Scientist: The target is acylphosphatase from Actinomycetes: MGRGATQGPGQGDRPGPRTSAAARVRGRVQGVGFRWWFRSELERRGLTGTATNLADGSVEVTLAGAADAVADLLAALHGPDAPGRVDAVDPLPPPPSER

The starting antibody Fv, with heavy (HC) and light (LC) chains each numbered sequentially, is: VH: QVQLVQSGAEVKKPGASVKVSCKASGYTFTSDLISWVRQAPGQGLEWMGVIITGYSAHYAQKLQGRVTMTTDTSTSTAYMELRSLRSDDTAVYYCARLSRTNRRVWGQGTTVTVSS VL: DIQMTQSPSSLSASVGDRVTITCRASEDINNYLSWYQQKPGKAPKLLIYAASSLQTGVPSRFSGSGSGTDFTLTISSLQPEDFATYYCQQSFDGLTFGQGTKLEIK

Colleague: All structures and binding outcomes here are computed predictions, not measurements.

Scientist: HC S31 touches target A75, LC N30 grazes target Q7 and G8, and LC L95 rests on target P17. Would a mutant with HC S31R, LC N30Y and LC L95Q beat the starting sequence?

Colleague: Probably not; it is predicted to fall far short. No reliable pose emerges, and the three effects can't be separated.

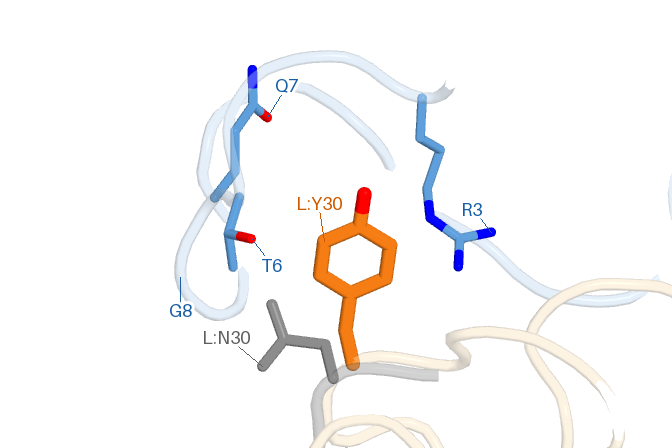
LC N30Y overlaid on the parent pose, with the old side chain gray, the new orange, and target R3, T6, Q7 and G8 blue. Only one of the repeated predictions is pictured each time, with dashes for its possible hydrogen bonds; the description keeps to bonds found in a majority of the models.

Scientist: LC G94 makes a backbone hydrogen bond with target G16. Does the antibody bind better with LC G94T?

Colleague: No, it is predicted to bind about the same, so the parent sequence stays. Threonine only brushes target G16 and P17, while HC I52 loses target L74 and HC H58 loses target T19. That hydrogen bond seems dispensable.

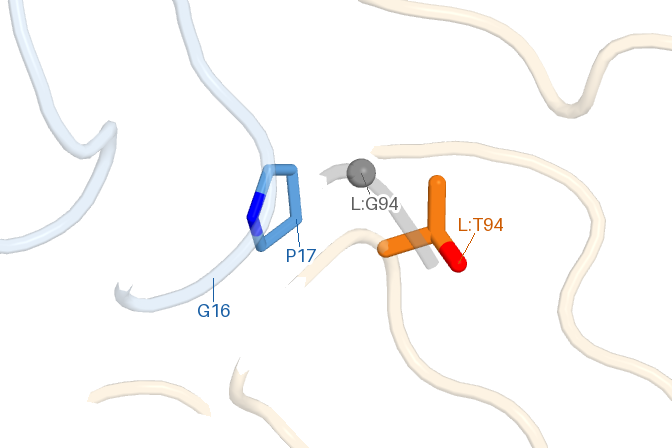
LC G94T beside target G16 and P17.

Scientist: HC G54 just reaches target P91. Does HC G54L strengthen the hold?

Colleague: No, predicted binding gets much weaker, with no settled pose. This CDR-H2 position may need glycine's small size or backbone freedom.

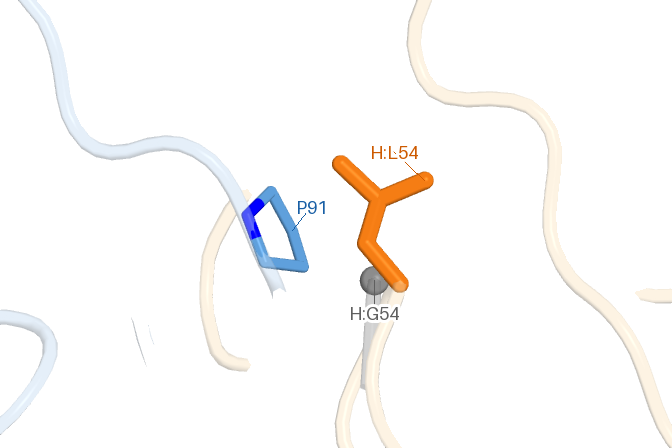
HC G54L beside target P91.

Scientist: HC Y55 lies against target A21, L74 and P91, LC Y32 meets target P9 and P15, and LC D93 skims target G16. Is binding better or worse after HC Y55H, LC Y32G and LC D93N?

Colleague: Much worse, by prediction, and the pose is uncertain. Losing both tyrosines may remove useful packing, though neither is changed alone.

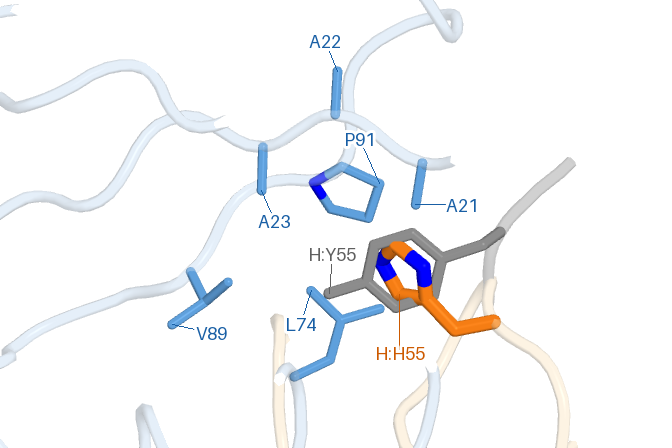
HC Y55H near target A21, L74 and P91.

Scientist: LC F92 hydrogen-bonds to target G16, backbone to backbone. If built, would LC F92Y beat the parent sequence?

Colleague: Probably not; it is expected to fall short. The added hydroxyl may be awkward to accommodate, but there is no dependable pose to confirm that.

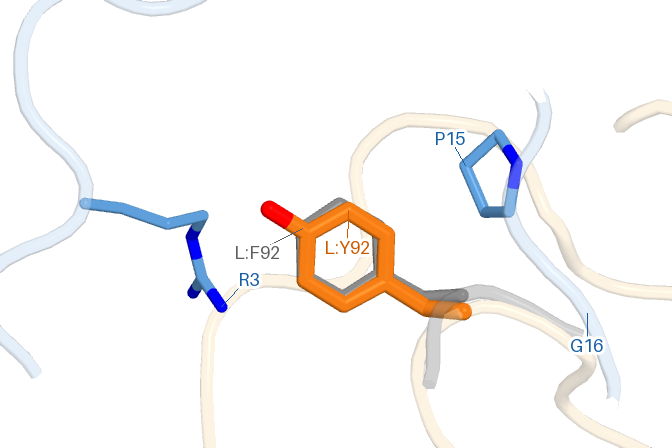
LC F92Y overlaid on the parent pose, near target R3, P15 and G16.

Scientist: HC I52 nestles among target T19, V70, A71 and L74. Is binding better with HC I52M, plus LC F92L and LC L95I at the contacts with target G16 and P17?

Colleague: No, it is predicted to be far worse, without a clear pose. All three stay hydrophobic, which suggests that shape matters somewhere among them.

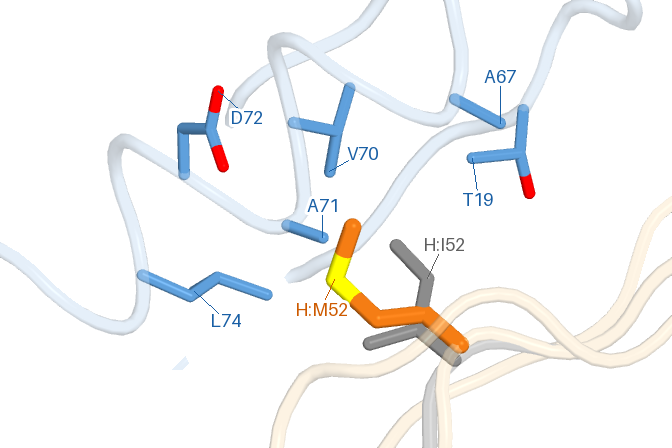
HC I52M overlaid on the parent pose, near target T19, V70, A71 and L74.

Scientist: Does combining HC G54R, by target P91, with LC F92I and LC D93G, by target G16, strengthen the hold?

Colleague: No, computed binding weakens, and the new contacts are uncertain. HC G54 and LC F92 each fare poorly when replaced alone, so either might contribute.

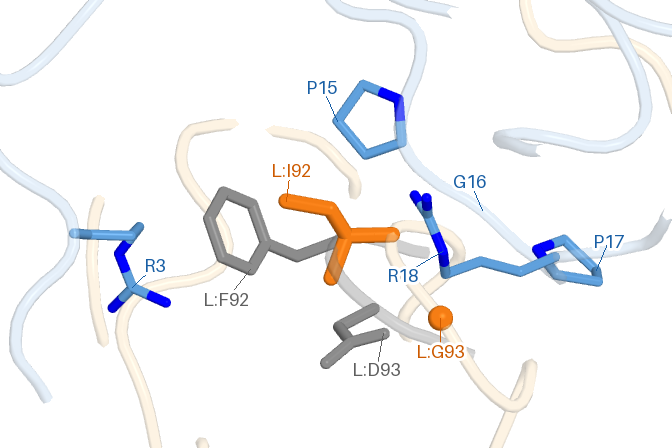
LC F92I and D93G overlaid on the parent pose, near target P15 through R18.

Scientist: HC L33 sits against A67, D68 and A71 on a target helix. Is binding better or worse after HC L33F, with LC D93I and LC G94T beside target G16?

Colleague: Far worse in the prediction, with no convincing pose. LC G94T is neutral alone, so suspicion falls on phenylalanine crowding the helix or on the lost aspartate.

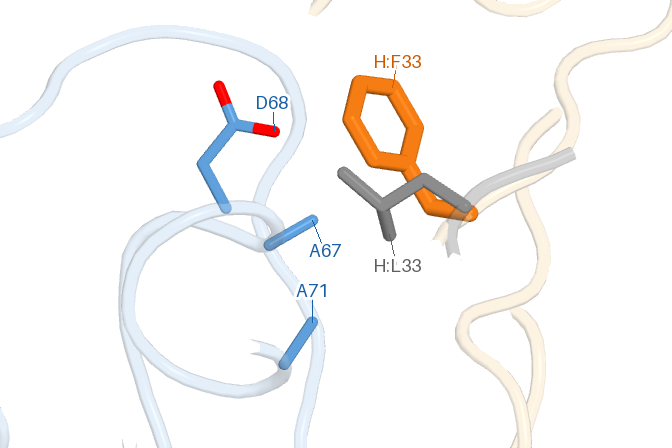
HC L33F overlaid on the parent pose, near target A67, D68 and A71.

Scientist: LC N30 only grazes target Q7 and G8. Would an LC N30S mutant outdo the parent sequence?

Colleague: Most likely, yes; predicted binding improves, and LC N30S joins the parent sequence. Serine makes no consistent target contact, and HC H58 loses its hydrogen bond to the target R18 backbone, so the contacts don't explain the gain.

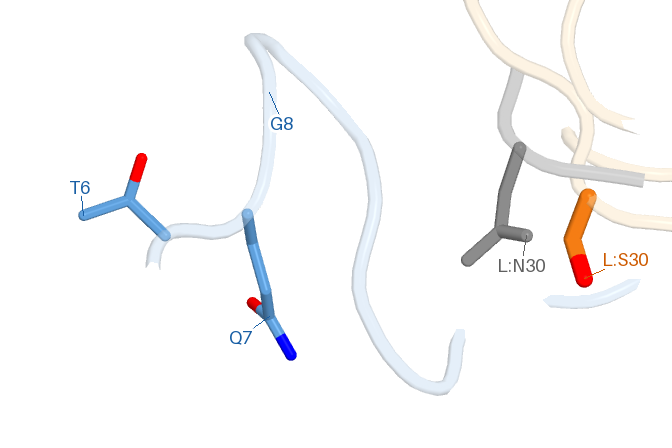
LC N30S with target T6, Q7 and G8.

Scientist: LC F92 now touches target Q11 as well as G16. Is binding better with LC F92S, plus HC Y55I at target A21, L74 and P91, and LC L95E at target P17?

Colleague: No, it is predicted to be much worse, and no pose is trustworthy. Removing two aromatic rings and putting a charge against proline could each spoil nonpolar packing.

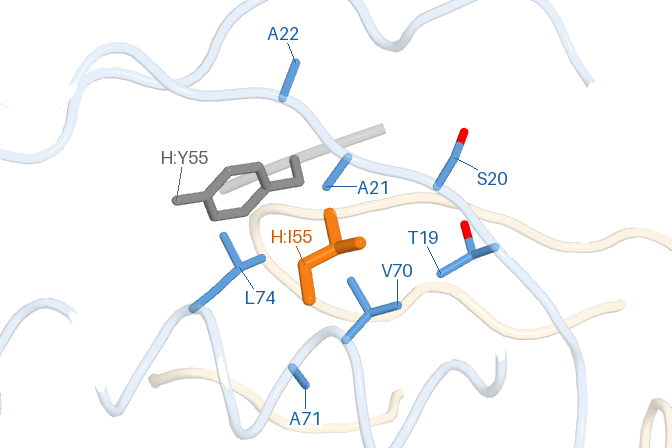
HC Y55I overlaid on the parent pose, near target A21, V70 and L74.

Scientist: HC S56 rests against target P94. Does HC S56G tighten the grip?

Colleague: No, modelled binding becomes far weaker. Glycine loses target P94 and scarcely reaches T19. Serine may both supply a contact and steady the loop.

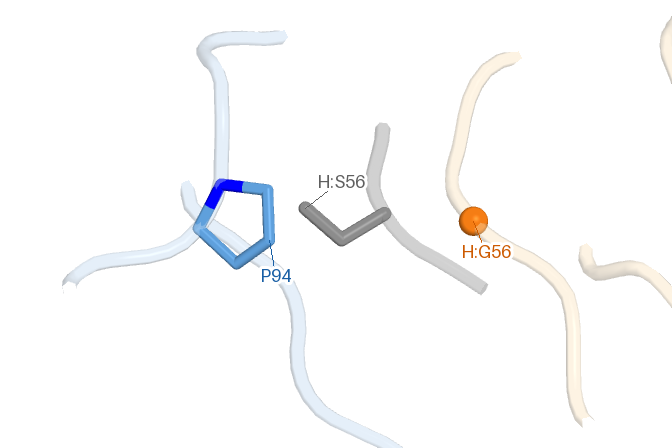
HC S56G with target P94.

Scientist: Take HC S31Q at target A75, HC Y55D at target A21, L74 and P91, and LC G94E at target G16. Better or worse?

Colleague: Much worse, the prediction says, with no definite pose. Aspartate on that hydrophobic patch is a plausible cause, since burying charge is costly, but its effect isn't isolated.

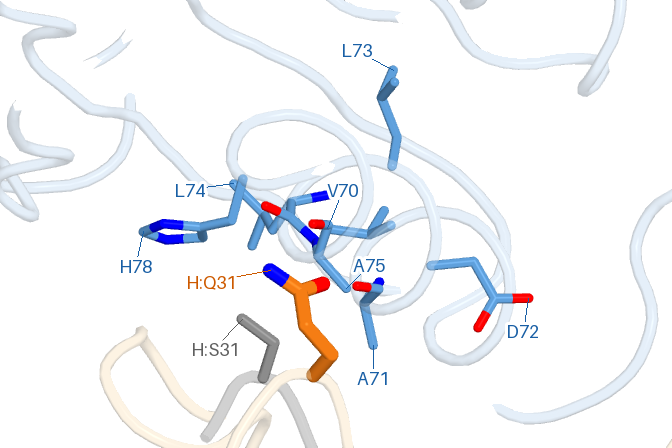
HC S31Q overlaid on the parent pose, near target A71, L74 and A75.

Scientist: HC H58 leans on target R18. Would HC H58D beat the parent sequence?

Colleague: Probably not; it is expected to fall well short, with no reliable pose. A nearby arginine doesn't guarantee a salt bridge, and aspartate may be unable to replace the ring's packing.

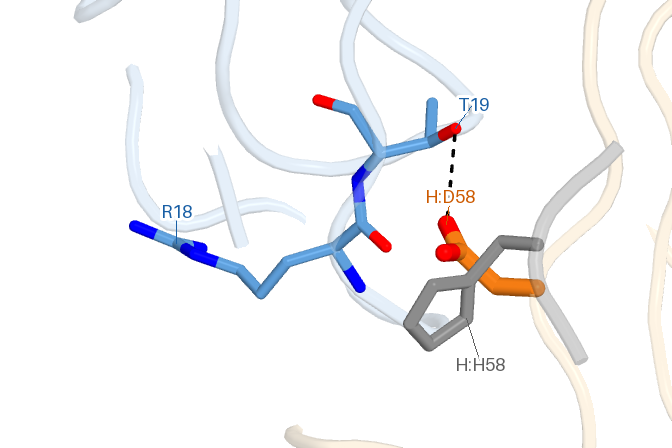
HC H58D beside target R18 and T19.

Scientist: HC S99, in CDR-H3, lightly touches target D68. Is binding better with HC S99E?

Colleague: No, it is computed to be far worse. The pose is unresolved, but repulsion between the two carboxylates is a reasonable guess.

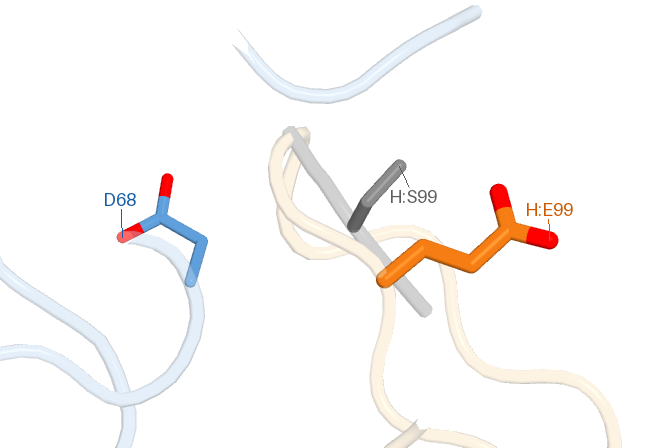
HC S99E beside target D68.

Scientist: HC L33 contacts target A67, D68 and A71, LC Y32 meets target P15, and LC D93 brushes target G16 and R18. Do HC L33N, LC Y32V and LC D93N together strengthen binding?

Colleague: No, predicted binding drops sharply, leaving no clear pose. Reduced nonpolar packing or the lost charge could be responsible.

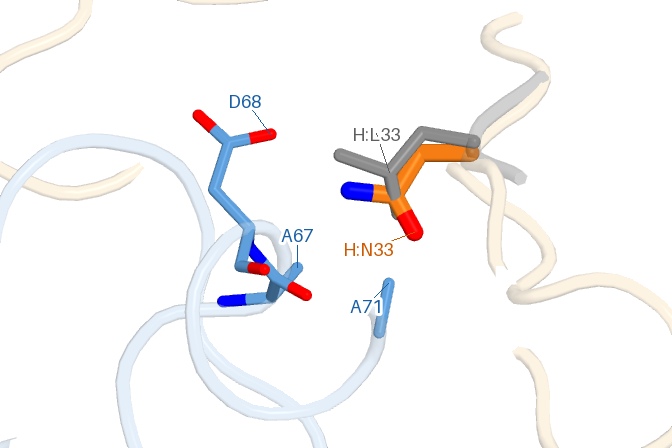
HC L33N overlaid on the parent pose, near target A67, D68 and A71.

Scientist: HC S31 still touches target A75, LC G94 bonds to target G16, and LC L95 rests on target P17. Is binding better or worse after HC S31N, LC G94D and LC L95Y?

Colleague: Far better, by prediction, and all three enter the parent sequence. HC N31 reaches target L74 as well as A75, and LC Y95 lies against target P17. LC D94 gives up the backbone bond and only skims target G16 through R18. HC H58 regains its bond to target R18, while HC I52 loses target L74. Aromatic rings pair well with proline, which may help, but no single mutation can take the credit.

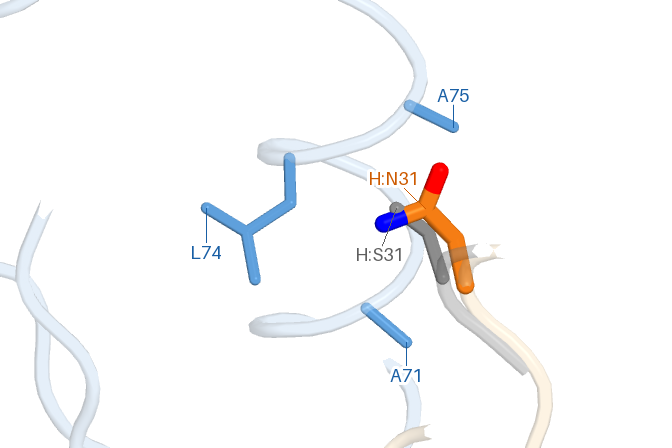
HC S31N with target A71, L74 and A75.

Scientist: With LC Y95 now against target P17, would LC Y95K beat the parent sequence?

Colleague: Probably not; it is predicted to fall far short, so tyrosine stays. No firm pose emerges. A flexible, charged lysine is presumably a poor partner for the proline ring.

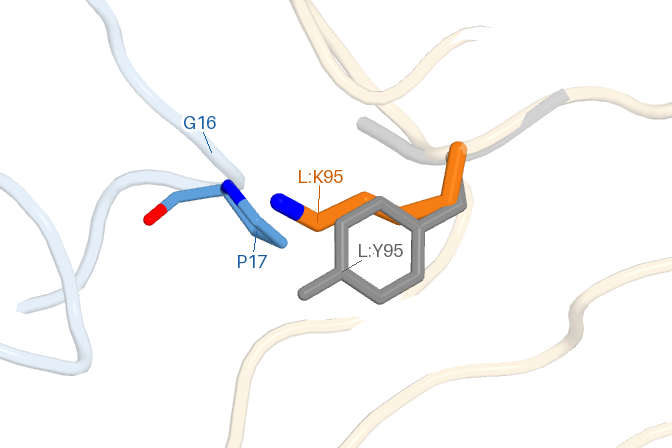
LC Y95K overlaid on the parent pose, near target G16 and P17.

Scientist: Which design comes out best?

Colleague: The one with HC S31N and LC N30S, G94D and L95Y, predicted to bind far better than the start, with a confidently modelled interface: VH: QVQLVQSGAEVKKPGASVKVSCKASGYTFTNDLISWVRQAPGQGLEWMGVIITGYSAHYAQKLQGRVTMTTDTSTSTAYMELRSLRSDDTAVYYCARLSRTNRRVWGQGTTVTVSS VL: DIQMTQSPSSLSASVGDRVTITCRASEDISNYLSWYQQKPGKAPKLLIYAASSLQTGVPSRFSGSGSGTDFTLTISSLQPEDFATYYCQQSFDDYTFGQGTKLEIK

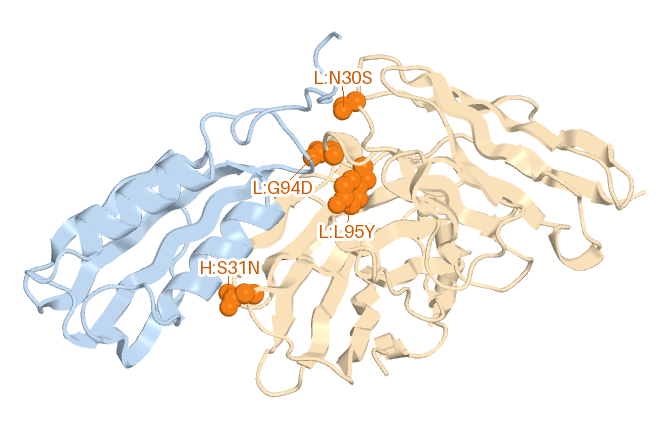
The final complex, with the target pale blue, the antibody pale orange and the mutated side chains as orange spheres.

Scientist: What does this target want from a binder?

Colleague: The predictions favor nonpolar and aromatic side chains around the target's proline-rich loop: HC W47, HC V50 and LC Y95 on target P17, and LC Y32 on target P15. The backbones of LC S91 and F92 hydrogen-bond to target G16, and HC H58 bonds to the backbone of target R18.

Along the target helix, they favor hydrophobic HC L33 and I52, aromatic HC Y55 and small, polar HC N31. Charges are complementary in the final model, where HC R100 pairs with target D68 and D72, and LC E27 and D93 pair with target R14.

They also favor serine at LC 30 and keeping HC G54, HC S56 and LC F92. They argue against aspartate at HC 58, glutamate at HC 99 near target D68, and lysine facing target P17. Preferences at HC 31, 33, 52 and 55 are less certain, because those positions change only in combination with others.